Scientist: The target is the chemotaxis protein CheX from a Leptospiraceae bacterium: MKAEVINPFLNATTTVFQDLLKVPLVRGRMLLRSSPLPSHEVAIYLTLKGKHTGTVVYSMNFDAALKIAHRLVPSLKKEELINEYRDIIGEVSNMITGNALQIFIKQGTDLDLSVPMVLDIRTRKPEVHEVQTVCIYFYSRFGLLETLIAMK

The starting binder is a nanobody: QVQLVESGGGLVQAGGSLRLSCAASGRNRILIYMAWFRQAPGKEREFVAAVGIIGNTNYADSVKGRFTISRDNAKNTVFLQMNSLKPEDTAVYYCAASRRFGDATPEEDYQYWGQGTQVTVSS

Computed backbone of the complex, before any changes:
């Protein structure tokens, strides 16, 4: 487990969700998994490169994604949310990525991240490989956020 | 189809201020980014600033601290407050919008463009 990778993502996730959604985010226990396979319908993929290579995956159920999107853009009607929520969640993931990159720069850590990719795994199934993966859950009134960090 | 209409350009002395606005009309689609680009005579069009639907902003280094971008999601309108203007800010300023999240700075990520408004800063 590489704390210099994991801790910036935990901090970035907490900071972005709390500042943006104005709600507490409770961190659960760390678990081990055999792959970064997302457990929920909406998934966000990031590629990690530099000193370490790997994959970061967030996932949440569809209901949570819609609630988050509505909280962030409360002017949207239900039809608009259902059609466009992925791009709103994409902006949240961009903010997490940027926040984590700023932490890497501050710490002098030679790591970089891709632009996030947001999938609805009910319609597009990701290809994942078996890699030892750290899984951390976050909890809020919007629901569960699954965080998966797989490093090679 | 989305139409973007800029306003607020003009002539101003160095050190002055202008406020640009751009209203989007047409199609009932969400604009994930609204942005400003500019093109000075003899130069390529360059990114100035962008604001996302959730209020996140991005600025070119040359305008940080002087320019402020904002948007009104209900009116689909983006604003650029330009302070401490310099002669090198002289350009045609273009409003742009994107329906997709991504990297907000490449012009290739923007599907809709206005006709531009001239900003001239005299010394």

Colleague: Every structure and every effect on binding here is computed rather than measured.

Scientist: The first mutant changes the binder's Arg29 to Leu, numbering sequentially along the chain. This CDR1 arginine has no steady target contact. What happens to affinity?

Colleague: Predicted affinity falls, so the starting design remains the template, meaning the best so far. Leucine makes no steady contact either. The binder's Arg99 gains a salt bridge with the target's Glu84, so the contacts don't explain the drop.

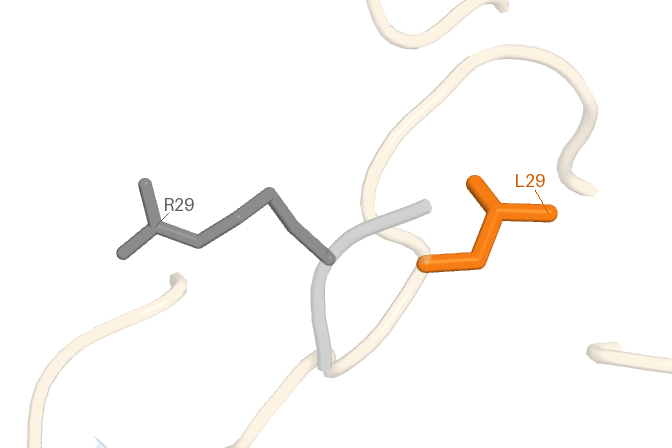
Arg29 to Leu, with the old side chain gray and the new one orange; target residues, blue in close-ups, are too distant to appear. Dashes in these pictures mark polar contacts in a single prediction; the text counts only contacts that most of the models share.

Scientist: In CDR2, Ile53 rests against the target's Val73. How does Ile53 to Leu affect the bound state?

Colleague: It is predicted to be destabilised. Leucine still reaches Val73, but the binder's Tyr33 loses a hydrogen bond to the target's Asn94, and other contacts rearrange. Moving the side chain's branch point may shift how the binder sits.

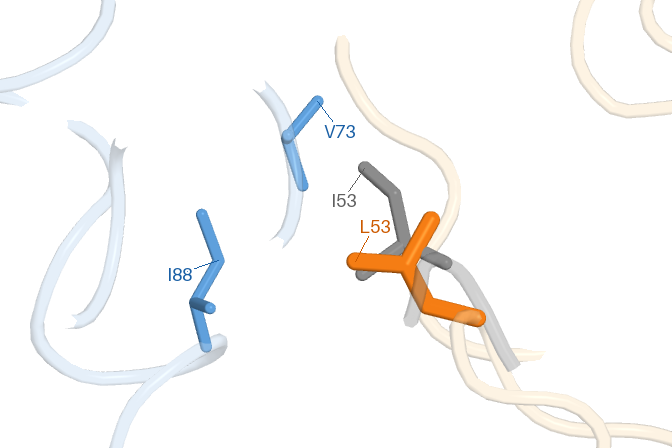
Ile53 to Leu, beside the target's Val73 and Ile88.

Scientist: Is the effect of Ile53 to Ala, at that same Val73 contact, positive, negative or null?

Colleague: Strongly negative in the prediction, with no reliable binding pose. A lone methyl group probably cannot supply the hydrophobic packing that isoleucine does.

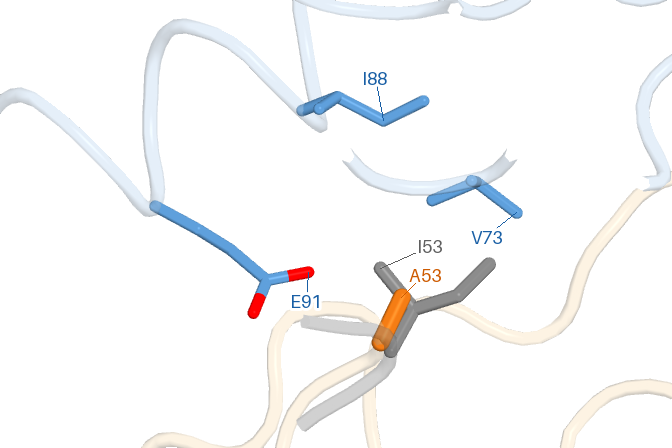
Ile53 to Ala, with the target's Val73, Ile88 and Glu91.

Scientist: Asp103 in CDR3 has no lasting contact with the target. Does Asp103 to Asn damage binding?

Colleague: It doesn't; predicted binding improves, and this becomes the template. Asparagine also stays clear of the target. The binder's Ile30 picks up the target's Glu80, while its Asn56 leaves the target's Met95. Removing a negative charge may help near this acidic surface, though no direct contact shows that.

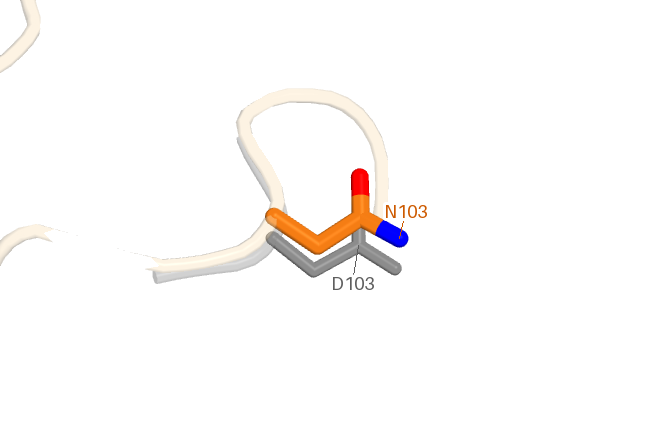
Asp103 to Asn, with no target residue near enough to draw.

Scientist: Phe101 in CDR3 lies against the target's Asp87, Gly90, Glu91, Pro116 and Val118, and its backbone hydrogen-bonds to Asp87. Is Phe101 to Arg an upgrade?

Colleague: No, it's a predicted downgrade. Arginine forms a salt bridge with Asp87 and a hydrogen bond to Pro116's backbone, but gives up the packing on Pro116 and Val118. The binder's Gly102 also loses its bond to the target's Asn94. The new polar contacts apparently cannot replace a ring covering nonpolar surface.

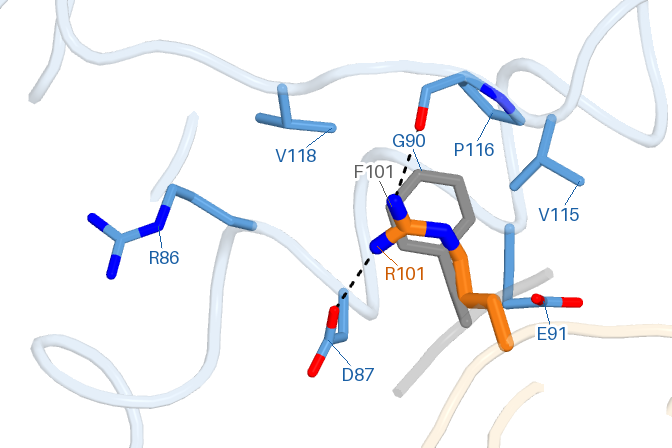
Phe101 to Arg, among target residues including Asp87, Glu91, Pro116 and Val118.

Scientist: Tyr33 in CDR1 hydrogen-bonds to the target's Glu91 and Asn94 and also leans on Glu91. Is Tyr33 to Gly harmful or helpful?

Colleague: Very harmful to the modelled complex. Glycine holds no steady contact, and the binder's Phe101 comes away from the target's Asp87. A new bond from the binder's Gly102 backbone to Glu91 seems too little to replace the tyrosine.

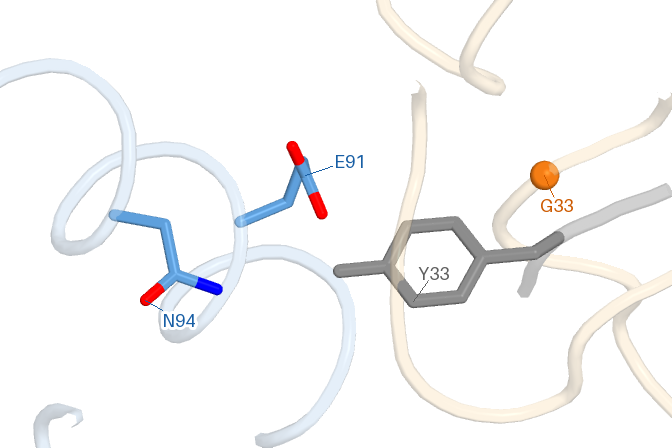
Tyr33 to Gly, facing the target's Glu91 and Asn94.

Scientist: What happens to affinity with Tyr33 to Asn, a smaller polar residue at those same contacts?

Colleague: Predicted affinity falls, though less than with glycine. Asparagine keeps a hydrogen bond to Glu91 but loses the packing and the bond to Asn94. Tyrosine's reach and ring both probably matter.

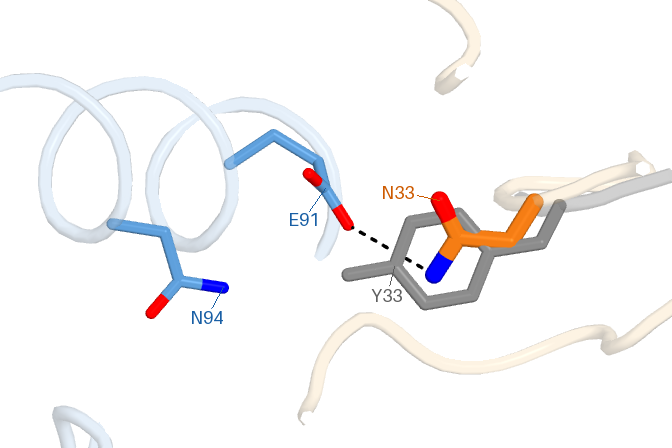
Tyr33 to Asn, near the target's Glu91 and Asn94.

Scientist: Back to the ring spanning the target's Asp87 and Val118: how does Phe101 to Asp affect the bound state?

Colleague: It is severely destabilised in the prediction, and no convincing pose emerges. Aspartate likely both forfeits the ring's packing and brings negative charge up against the target's Asp87 and Glu91.

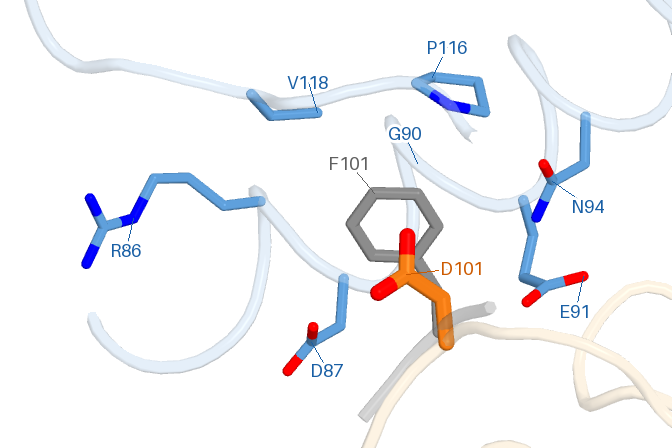
Phe101 to Asp, with target residues including Asp87, Glu91, Pro116 and Val118.

Scientist: Now Ile53 to Leu on the template carrying Asn103, where isoleucine still touches the target's Val73. Positive, negative or null?

Colleague: The predicted effect is strongly negative. This time leucine leaves no dependable pose. It matches isoleucine in size and is similarly hydrophobic, which suggests that shape matters here.

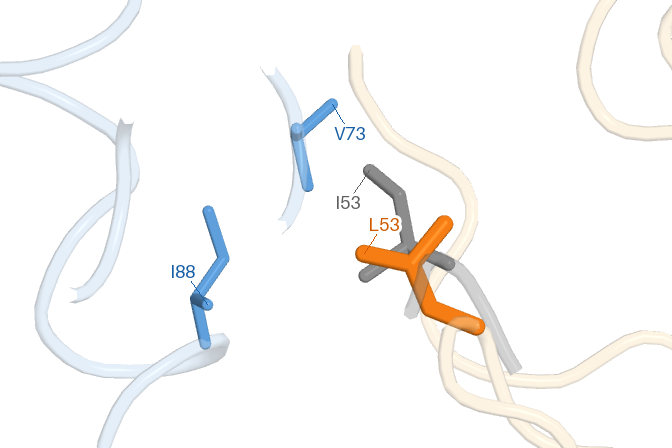
Ile53 to Leu in the Asn103 template, beside the target's Val73 and Ile88.

Scientist: Arg99 in CDR3 only grazes the target's Asp87. Does Arg99 to Trp damage binding?

Colleague: It does; predicted binding suffers. Tryptophan just brushes Asp87 too, and the two contact shifts that came with Asn103 reverse. The contacts explain little, but losing a positive charge near acidic residues could be the cost.

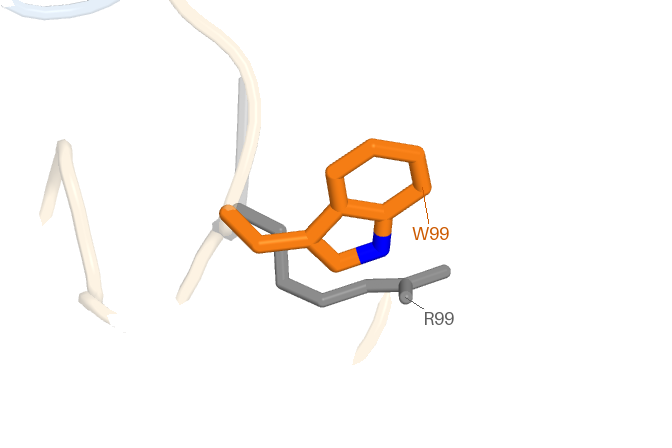
Arg99 to Trp, with no target residue close enough to show.

Scientist: Gly102 in CDR3 hydrogen-bonds through its backbone to the target's Asn94. Is Gly102 to Glu an upgrade?

Colleague: No, a predicted downgrade. Glutamate meets the target's Val115, but the backbone bond is lost, and the binder's Phe101 switches its own from Asp87 to Asn94. A side chain may displace the loop, and added negative charge may not help.

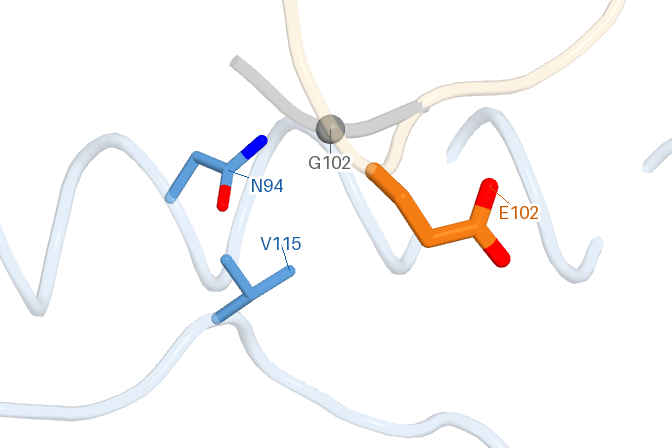
Gly102 to Glu, with the target's Asn94 and Val115.

Scientist: Is Ile53 to Thr, again at the contact with the target's Val73, harmful or helpful?

Colleague: It is predicted to be very harmful, leaving no trustworthy pose. Threonine branches like isoleucine but is shorter and polar, so branching alone seems insufficient.

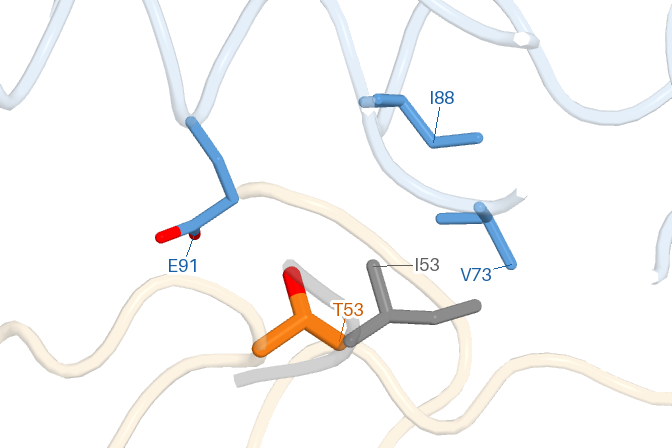
Ile53 to Thr, near the target's Val73, Ile88 and Glu91.

Scientist: Ile54 in CDR2 nestles against the target's Leu20, Leu72, Glu91 and Met95. What happens to affinity with Ile54 to Phe?

Colleague: Predicted affinity rises, and this mutant becomes the template. Phenylalanine touches the same four residues, and its larger ring probably fills this mostly hydrophobic site better. The gain comes even though the binder's Ile53 eases off the target's Val73 and its Ile30 leaves Glu80.

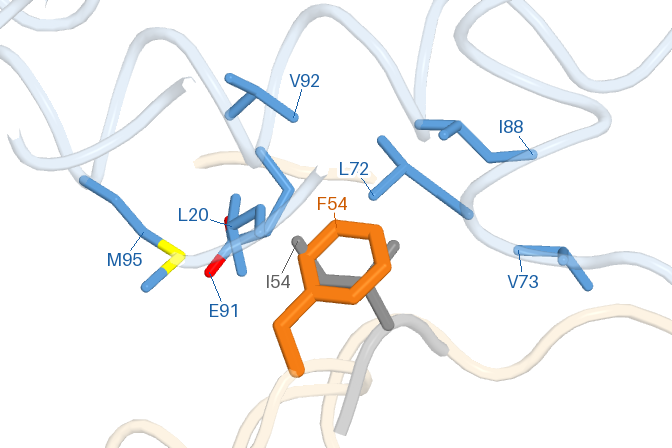
Ile54 to Phe, among target residues including Leu20, Leu72, Glu91 and Met95.

Scientist: Ile53 now only skims the target's Val73 and Glu91. How does Ile53 to Arg affect the bound state?

Colleague: It is predicted to be greatly destabilised, with no credible pose. Even with Glu91 nearby, a long charged side chain seems not to fit. Isoleucine may support the shape of CDR2 as well as touching the target.

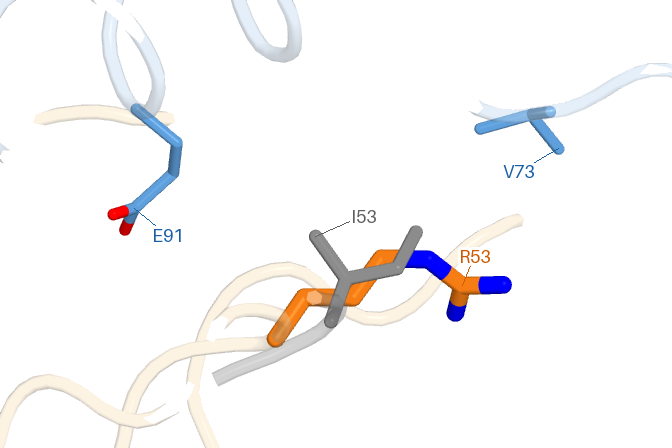
Ile53 to Arg, beside the target's Val73 and Glu91.

Scientist: Ile30 in CDR1 sits against the target's Leu76 and Glu84. Is Ile30 to Leu positive, negative or null?

Colleague: Positive in the prediction, so it joins the template. Leucine keeps Glu84 and trades Leu76 for the target's Val73 and Ile88. Its different branching plausibly lets it settle further into that hydrophobic patch.

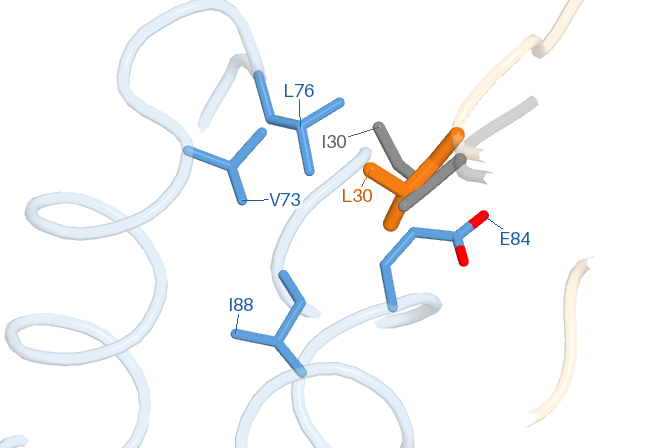
Ile30 to Leu, with the target's Val73, Leu76, Glu84 and Ile88.

Scientist: Ile32, also in CDR1, presses on the target's Asp87 and Glu91. Does Ile32 to Val damage binding?

Colleague: It does; predicted binding suffers badly. Valine keeps Glu91 but loses Asp87, and the binder's Arg100 loses its salt bridge to that aspartate. One carbon less may be enough to loosen the fit along this target helix.

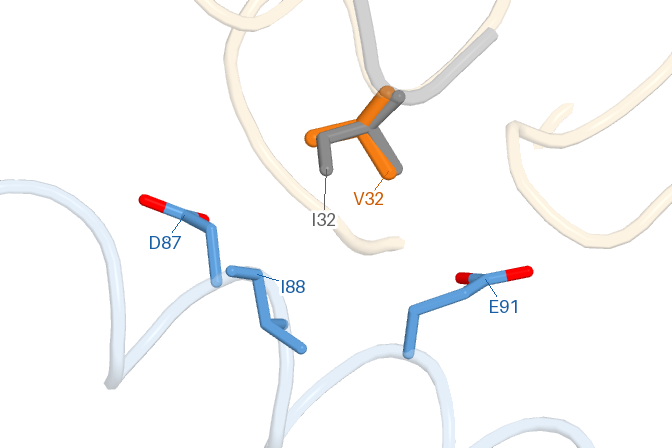
Ile32 to Val, against the target's Asp87, Ile88 and Glu91.

Scientist: Is Ile32 to Gly, which removes that side chain from Asp87 and Glu91 altogether, an upgrade?

Colleague: No, it's a large predicted downgrade, without a reliable pose. As with valine, missing bulk is the likely cause, and glycine may also make the loop more flexible.

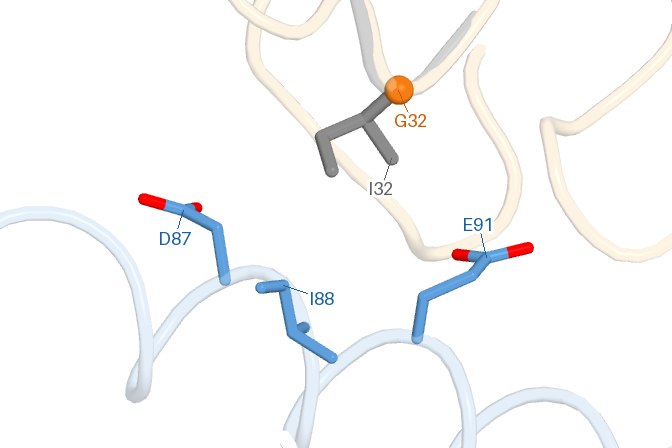
Ile32 to Gly, laid onto the template's pose with the target's Asp87, Ile88 and Glu91.

Scientist: Which design is best overall?

Colleague: The one carrying Asp103 to Asn, Ile54 to Phe and Ile30 to Leu. It has a confidently modelled interface and is predicted to bind far better than the start: QVQLVESGGGLVQAGGSLRLSCAASGRNRLLIYMAWFRQAPGKEREFVAAVGIFGNTNYADSVKGRFTISRDNAKNTVFLQMNSLKPEDTAVYYCAASRRFGNATPEEDYQYWGQGTQVTVSS

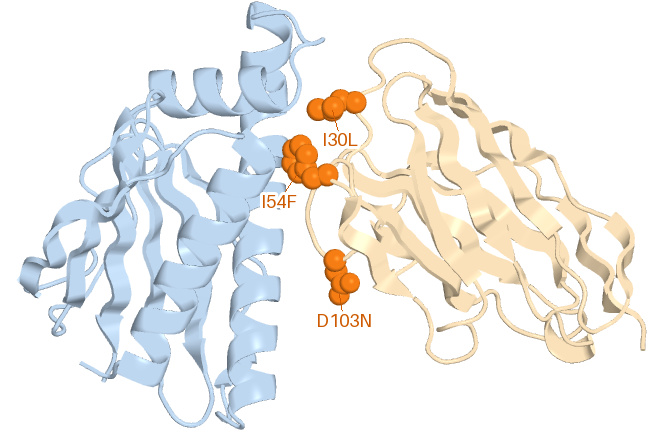
The final complex, with the target pale blue, the binder pale orange and the changed side chains as orange spheres.

Scientist: So what does this target want from a binder?

Colleague: The predictions favor close packing along the acidic helical face bearing its Asp87 and Glu91, with hydrophobic side chains on the neighbouring nonpolar patches. In the binder, that means Phe54 against the target's Leu20, Leu72 and Met95, Leu30 against Val73 and Ile88, and Phe101 reaching Pro116 and Val118. Ile32 supplies bulk against the helix, and Ile53 outperforms every replacement tried.

On the polar side, they favor the binder's Tyr33 bonding to the target's Glu91 and Asn94, and its Gly102 backbone bonding to Asn94. The binder's Arg99 and Arg100 pair with the target's Glu84 and Asp87, and neutral Asn103 is preferred to aspartate.

They argue against shrinking binder positions 32, 33 or 53, adding negative charge to CDR3, or trading the ring at 101 for a charged group, even one that forms a salt bridge. Arg29 is also worth keeping, although it makes no steady contact.